How does a small binder take hold of a surface that is partly greasy and partly charged? The site in this case mixed exposed isoleucines and aromatic rings with threonine hydroxyls, backbone groups and charged side chains. Covering hydrocarbon is generally favorable, but a polar group that gives up its water needs a new partner, so a binder had to suit both chemistries at once.

The target was an ABC-type glycine betaine transport system substrate-binding domain-containing protein from Enterobacterales, with this sequence: MRLTSRLLGLLSATLLFTASVHAAPLILATKSFTEQHILSALTVQYLQKKGFQVQPQTNIATVISRNAMINKQVDMTWEYTGTSLIIFNHIKERMTPEQSYETVKRLDAKHGLVWLKPADMNNTYAFAMQRKRAEDEHINTMTF

The starting binder was a nanobody of 112 residues: EVQLVESGGGLVQAGGSLRLSCVASGITISDHLMAWYRQPPGNERDWVATIEGDSITYADSVKGRFTVSRDNAKNTLYLQMNSLEPEDTATYYCWDARFNIWGQGTLVTVSS

Predicted complex (target, then binder):
């Protein structure tokens, strides 16, 4: 059966190409506190179910995590919008959580970062990715 | 509800010391990124110090004079201020990164 043999050969070649494409894991920076470890575990589970390889890197301090994402050494992290607003973008004005998220999303885009907010999550905590990696992996939404 | 309440401000002579407290309720602050800021009269709010886990950083103007510590059992962040100068006169604020919340502030006045 020529078609069935060709299909098995294509699957083998596809595995070689897909293994090549997916050989590098998504690096997830994880801070040292309990909430971060929980979110990290959920994120790993979610993305693995979607077919990604994910490698959490634990005990990554906030400033180091930010710099590593900008420099493409880390692909993603969970971050407080207040941290990016106050610490990284120096915005001292009071804002609602929604205003903070939208402001941070706009400002951090200038540094090659994208922010994704799960539909049911409040606006004080969100998922940030290195833009190039998010585009390459076609990650543009989070559904928890 | 989540709150930060600062206390310990007051009038002190130059060269003196004060210890500020920031008591948190509605959140557990252990290992969280928190910071102290200050607002001198008629000026913008300036960064003083940040704590994340065991890592603490200070503004150059306070390095060696101010010390941040955290008591997890009391859910309280501290700022020990030594060798106070008139330029340290400000309202001091505690900030928590998780909820982007500020306390009401506590006034420190350093007289010459």
């Amino acid at each position: 059966m020529r078609l069935t043999s060709r299909l098995l050969g294509l699957l083998s070649a596809t595995l070689l190409f897909t293994a090549s494409v997916h050989a590098a894991p998504l690096i997830l920076a994880t801070k040292s506190f309990t909430e971060q470890h929980i979110l990290s575990a959920l994120t790993v589970q979610y993305l693995q179910k979607k077919g990604f390889q994910v490698q959490p890197q634990t005990n990554i301090a906030t400033v180091i995590s930010r710099n590593a994402m900008i420099n493409k050494q880390v692909d993603m992290t969970w971050e407080y919008t207040g941290t990016s607003l106050i610490i990284f973008n120096h915005i001292k004005e009071r804002m609602t959580p929604e205003q903070s998220y939208e402001t941070v999303k706009r400002l951090d885009a200038k540094h090659g970062l994208v922010w994704l907010k799960p539909a049911d999550m409040n606006n004080t905590y969100a998922f940030a990715m290195q833009r190039k990696r998010a585009e390459d992996e076609h990650i543009n939404t989070m559904t928890f | 509800e989540v709150q930060l309440v600062e206390s310990g401000g007051g009038l002190v002579q130059a060269g003196g010391s004060l210890r500020l407290s920031c008591v948190a309720s509605g959140i557990t602050i252990s290992d969280h990124l928190m910071a102290w800021y200050r607002q001198p009269p008629g000026n913008e709010r300036d960064w003083v110090a940040t704590i994340e886990g065991d890592s603490i950083t200070y503004a150059d103007s306070v390095k060696g004079r101010f010390t941040v510590s955290r008591d997890n059992a009391k859910n309280t962040l501290y700022l020990q201020m030594n060798s106070l100068e008139p330029e340290d006169t400000a309202t001091y604020y505690c900030w928590d990164a998780r909820f982007n919340i500020w306390g009401q502030g506590t006034l420190v006045t350093v007289s010459s």

None of these binders was ever made or assayed, and every structure and effect on binding described here is a prediction. Residues are numbered sequentially along each chain, not by an antibody scheme.

In the starting model, the binder's CDR1 put Asp31 against the target's Phe33 and Leu33 against its Thr62. Glu52 in CDR2 hydrogen-bonded to that same threonine. From CDR3, Trp95 lay across the target helix carrying Gly82, Thr83, Ile86 and Ile87, Asn100 touched Gly82, and Arg98 rested on the target's Tyr80 while pairing with its Glu35. The framework took part too, with Tyr37 and Trp102 on the target's Ile86 and Arg45 at its Lys92. A script chose the substitutions, and each step was compared with the best design up to then, the baseline.

The first step, H32Y in CDR1, scored about level with the starting design. The histidine had only grazed the target's Phe33 and Tyr80, whereas the tyrosine settled against Phe33. Two aromatic rings make a reasonable pair, but this contact brought no evident advantage, and the baseline kept its histidine.

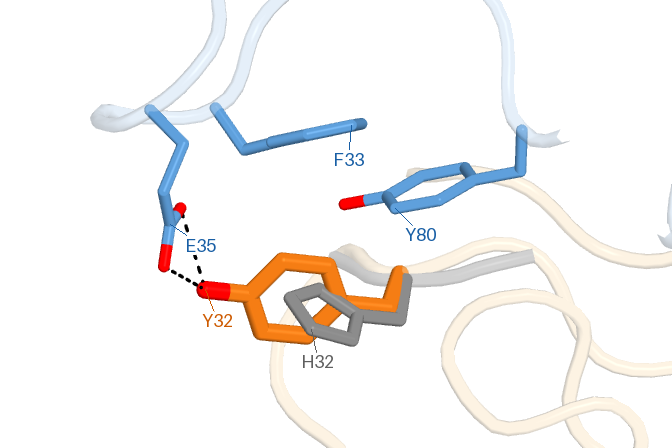
H32Y is shown near the target's Phe33, Glu35 and Tyr80, with the old side chain gray, the new one orange and the target's residues blue. Here and below, any dashes link polar atoms that lie close in one sampled model; a bond that most other predictions lack is treated as absent in the text.

With W95V in CDR3, the modelled interaction got weaker. The tryptophan had covered the target's Gly82, Thr83, Ile86 and Ile87, and with valine there the binder could not be placed reliably. Presumably this design depended on the broad indole ring to cover that hydrophobic stretch of helix. The substitution was not kept.

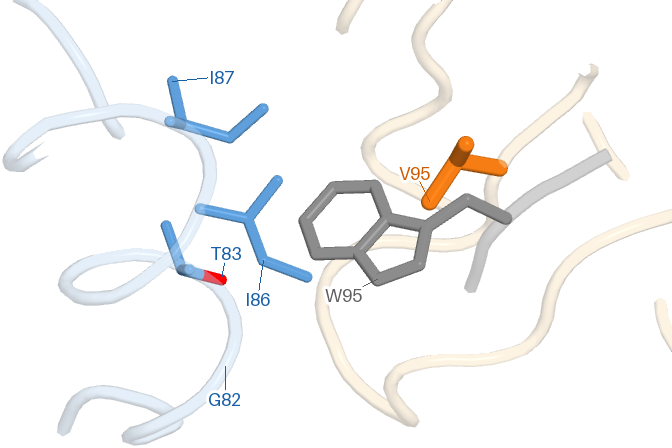
W95V is shown beside the target's Gly82, Thr83, Ile86 and Ile87.

The next step combined H32Y+S55Y, and it scored above the baseline. The binder's Tyr32 again leaned on the target's Phe33. In CDR2, Ser55 had made no lasting contact, but Tyr55 reached the target's Ala61 and Ile64, nonpolar side chains well suited to the face of a ring. Since H32Y alone had changed little, Tyr55 was the likelier source of the gain, although it might have needed its partner. Both tyrosines entered the baseline.

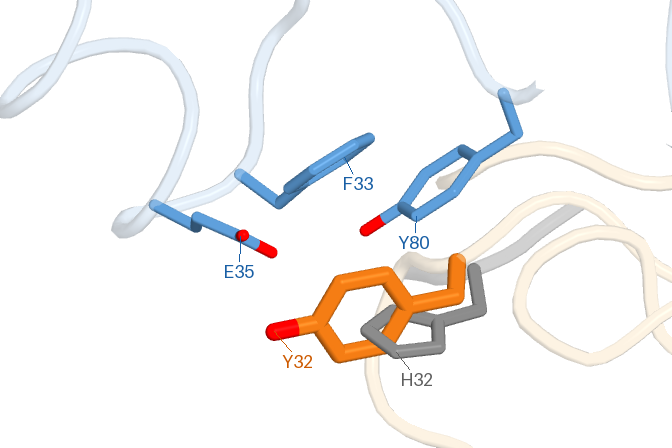
The H32Y part of this step is shown with the target's Phe33, Glu35 and Tyr80.

Y55H+N100H came out far inferior by the score. In CDR2, His55 still touched the target's Ala61 but no longer its Ile64. In CDR3, His100 kept the asparagine's contacts with the target's Gly82 and Ile86 and added Leu85. A smaller, more polar ring at 55 may have covered the hydrophobic patch poorly, or an imidazole at 100 may have fitted badly against the helix. The two effects could not be separated, and neither substitution was retained.

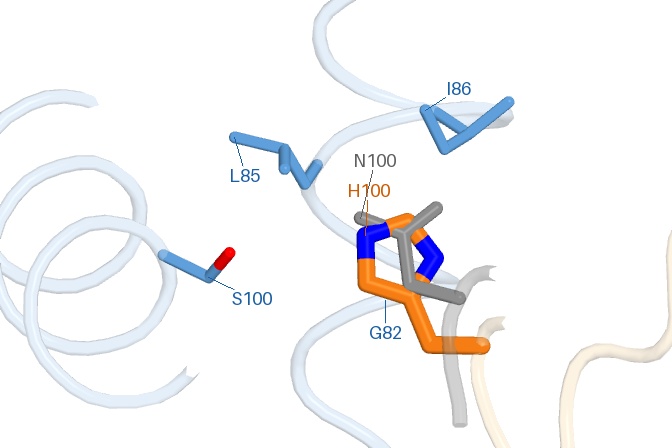
The N100H part of this step is shown with the target's Gly82, Leu85 and Ile86.

D31Q, back in CDR1, left the predicted interaction essentially unchanged. In the baseline, Asp31 merely brushed the target's Ser32 and Phe33. The longer, neutral glutamine lay against Phe33, and the binder's Tyr32 gained a hydrogen bond to the target's Glu35. Contacts at an exposed edge may do little more than replace those with water, which could explain the tie. Asp31 stayed.

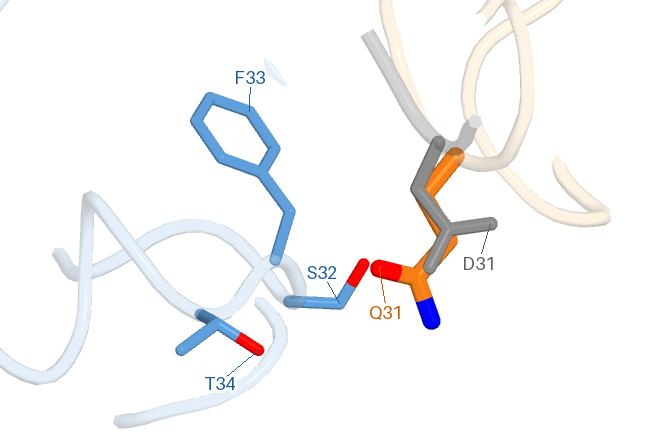
D31Q is shown next to the target's Ser32, Phe33 and Thr34.

After R98W in CDR3, the design scored far below the baseline. Arginine had rested on the target's Tyr80, and the tryptophan variant yielded no dependable model of the complex. Arginine is flexible and can lay its positive charge near an aromatic ring or an acid such as the target's Glu35. A rigid, neutral indole probably could not take over that role, so Arg98 remained.

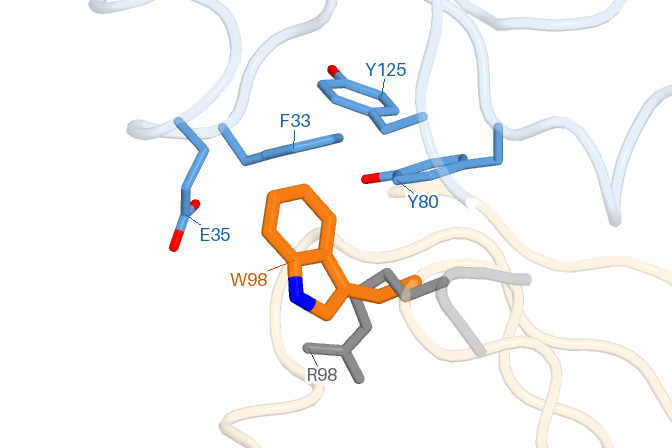
R98W is shown among the target's Phe33, Glu35, Tyr80 and Tyr125.

The pair Y32L+E52D weakened the modelled interaction. Leucine in CDR1 lost the tyrosine's contact with the target's Phe33. Aspartate in CDR2 preserved the hydrogen bonds to the target's Thr62, backbone included, but, being one methylene shorter, no longer nestled against it. Elsewhere, salt bridges appeared from the binder's Asp46 to the target's Lys92 and from its Arg98 to the target's Glu35, while its Arg45 came close to the like charge of the target's Arg94. Either the lost packing or that repulsion could have mattered, and neither substitution could be blamed alone. Both were dropped.

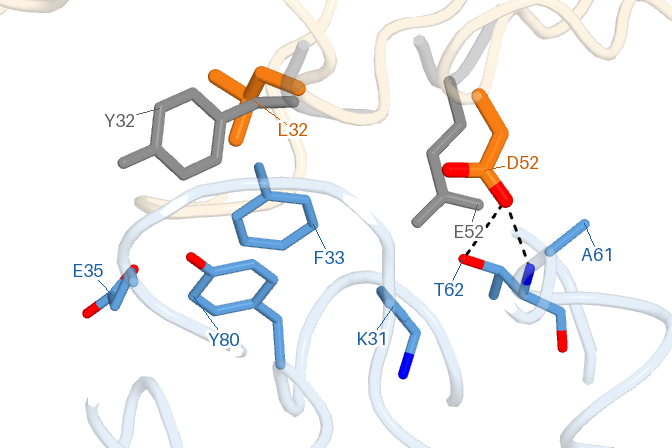
Y32L+E52D is shown with target residues including Phe33, Glu35, Ala61 and Thr62.

D31E made no appreciable difference to the score. Where the binder's aspartate had only skimmed the target's Ser32 and Phe33, the extra reach of glutamate allowed a hydrogen bond to Ser32. As with glutamine, a new contact from this position seemed to be worth little, and the baseline stood.

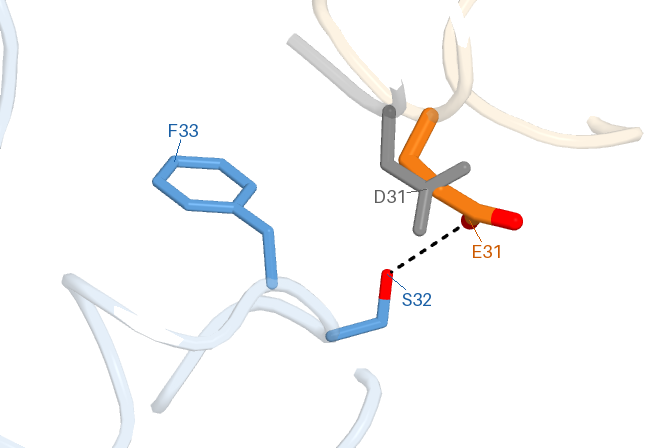
D31E is shown beside the target's Ser32 and Phe33.

For Y32E, the result was roughly a tie with the baseline. The binder's glutamate lay against the target's Phe33, as its tyrosine had, perhaps through its methylene groups. With histidine, tyrosine and glutamate each comparing evenly, position 32 did not appear to require a ring. Tyr32 was left in place.

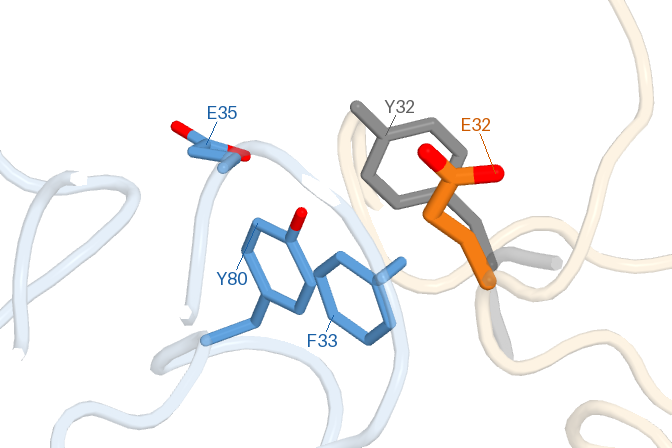
Y32E is shown near the target's Phe33, Glu35 and Tyr80.

A97V in CDR3 was inferior by the score. Alanine had sat just within reach of the target's Tyr80, Gly82 and Thr83, and valine pressed more fully on Tyr80 and Thr83. Meanwhile the binder's Trp95 lost the target's Thr83 and its Asn100 lost Gly82, although its Asp46 gained a salt bridge to the target's Lys92. The branched side chain may have wedged the loop away from the helix. Ala97 was retained.

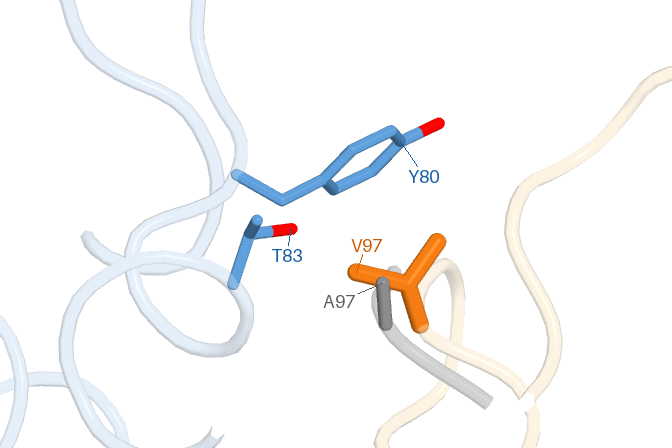
A97V is shown against the target's Tyr80 and Thr83.

W95V then came up again, now on the baseline with Tyr32 and Tyr55, and the modelled interaction got stronger. Valine made no stable contact with the target, giving up the tryptophan's hold on Gly82, Thr83, Ile86 and Ile87. Its neighbors rearranged, however. The binder's Ala97 came to rest on the target's Ile86 and Ile87, and its Tyr37 exchanged packing on Ile86 for a hydrogen bond to that residue's backbone, while its Asn100 left the target's Gly82.

Why would the same substitution go both ways? Plausibly the added tyrosines now held the binder in position, so that removing the bulky ring let CDR3 settle against the helix, where earlier it had removed a needed support. Val95 joined the baseline.

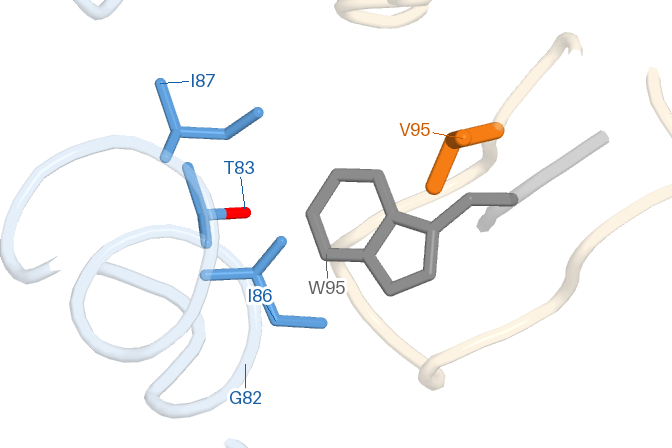
W95V, in the design carrying both new tyrosines, is shown with the target's Gly82, Thr83, Ile86 and Ile87.

I29L in CDR1 scored much the same as this new baseline. Neither isomer made persistent contact with the target, so moving a methyl branch had little to act on at the interface. Ile29 stayed.

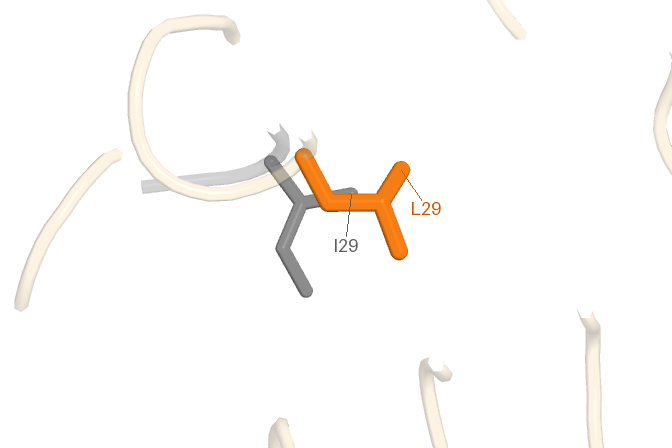
I29L is shown with no target residue close enough to be drawn.

The modelled interaction became far weaker with E52L in CDR2. Glutamate had lain against the target's Ala61 and Thr62 and hydrogen-bonded to both the hydroxyl and the backbone of Thr62. With leucine, no trustworthy binding arrangement emerged. Its side chain is similar in size but cannot accept hydrogen bonds, which suggested that the carboxylate anchored this loop. Glu52 was kept.

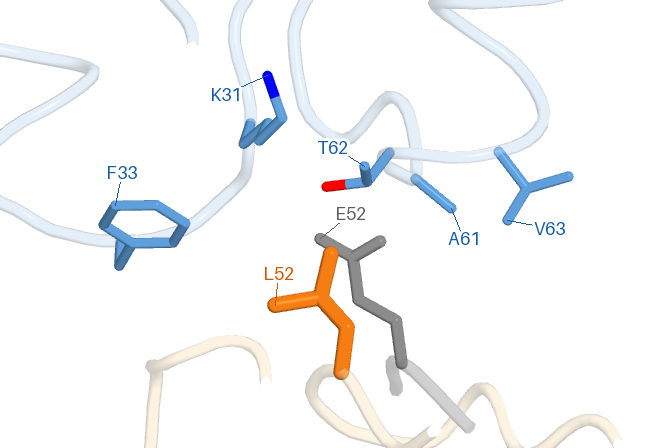
E52L is shown with target residues including Ala61, Thr62 and Val63.

T57E, further along CDR2, proved superior by the score. Threonine had made no regular contact, and glutamate only grazed the target's Val63, which hardly explained the result. Other things shifted as well: the binder's Tyr32 packed against and hydrogen-bonded to the target's Glu35, and its Ala97 formed a backbone-to-backbone hydrogen bond with the target's Thr83, while its Tyr37 lost touch with Ile87. The benefit may have come indirectly, from a small change in how the binder sat. Glu57 was carried forward.

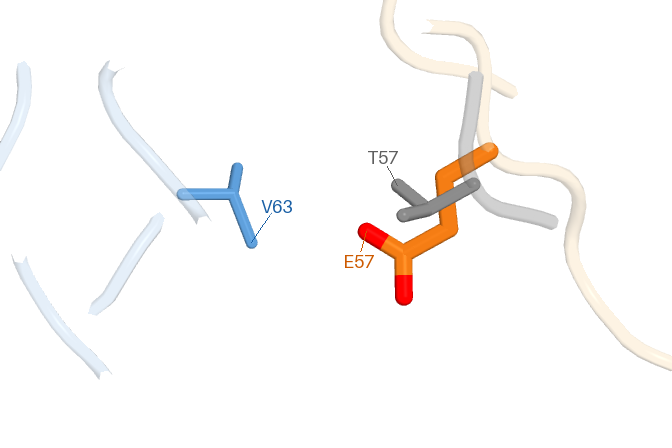
T57E is shown near the target's Val63.

Y55G scored below that baseline. The binder's tyrosine had by now spread over the target's Ala61, Val63 and Ile64, and glycine, with no side chain, held none of them. The binder's Tyr37 regained the target's Ile87, apparently too little to make up for uncovering the patch and perhaps loosening CDR2. The tyrosine stayed.

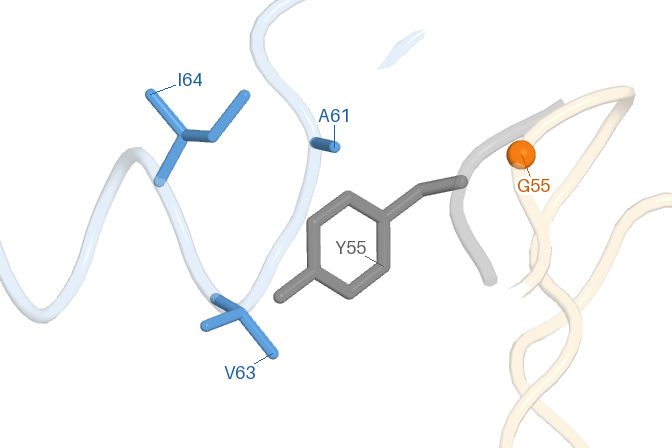
Y55G is shown beside the target's Ala61, Val63 and Ile64.

With Y55I, the predicted interaction was weaker than the baseline's. Of the tyrosine's partners on the target, Ala61, Val63 and Ile64, isoleucine reached only Ile64. The binder's Tyr32 also lost its packing and hydrogen bond with the target's Glu35, and its Asn100 lost a hydrogen bond to the backbone of the target's Glu93. Hydrophobicity alone seemed insufficient here, and the breadth of the ring probably mattered. This substitution was set aside.

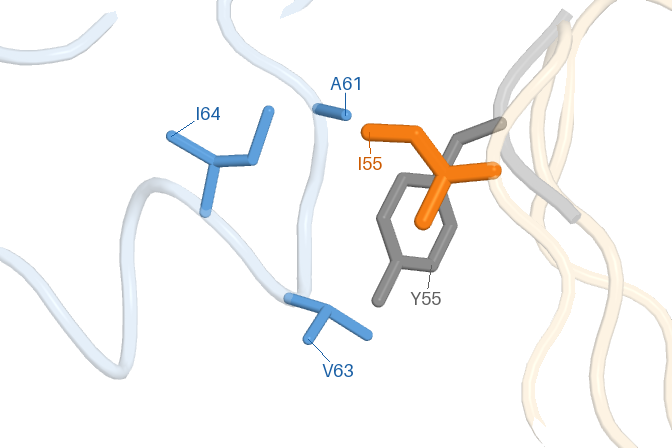
Y55I is shown beside the target's Ala61, Val63 and Ile64.

The best design overall therefore carried H32Y+S55Y+T57E+W95V. It scored far above the starting nanobody, and its interface was predicted with confidence.

Its sequence was: EVQLVESGGGLVQAGGSLRLSCVASGITISDYLMAWYRQPPGNERDWVATIEGDYIEYADSVKGRFTVSRDNAKNTLYLQMNSLEPEDTATYYCVDARFNIWGQGTLVTVSS

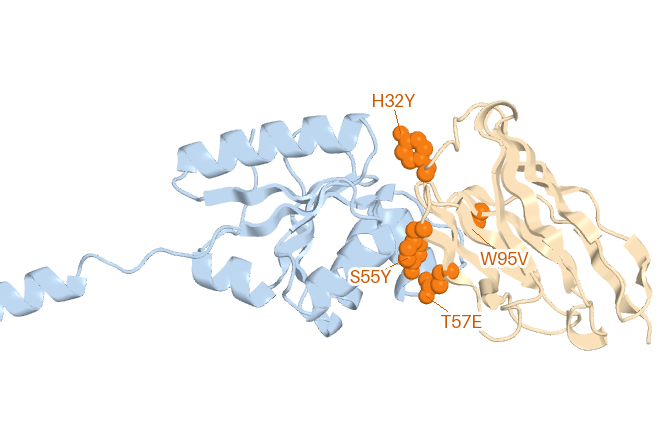
The whole final complex is shown with the target pale blue, the binder pale orange and the side chains that differ from the start as orange spheres.

So what did this target want? Around its Ala61 to Ile64, the predictions favored a carboxylate at binder position 52, with glutamate's reach to Thr62, and a broad aromatic ring at 55. Glutamate at 57 was preferred to threonine, for less clear reasons. Against the target's Tyr80 and the helix beyond it, they favored arginine at 98 and a small alanine at 97, with valine at 95 only once the tyrosines at 32 and 55 were present. In the final model, the binder's Leu33, Tyr37, Arg45, Phe99, Asn100 and Trp102 completed the interface, many of them around the target's Ile86, Ile87 and Lys92, though none was varied alone.

Binder positions 29, 31 and 32 tolerated the single substitutions tried. The predictions argued against trading the polar anchor at 52 for hydrocarbon, shrinking the ring at 55, adding bulk at 97 or putting tryptophan at 98. They favored side chains that matched the local shape and chemistry over those that simply added a contact.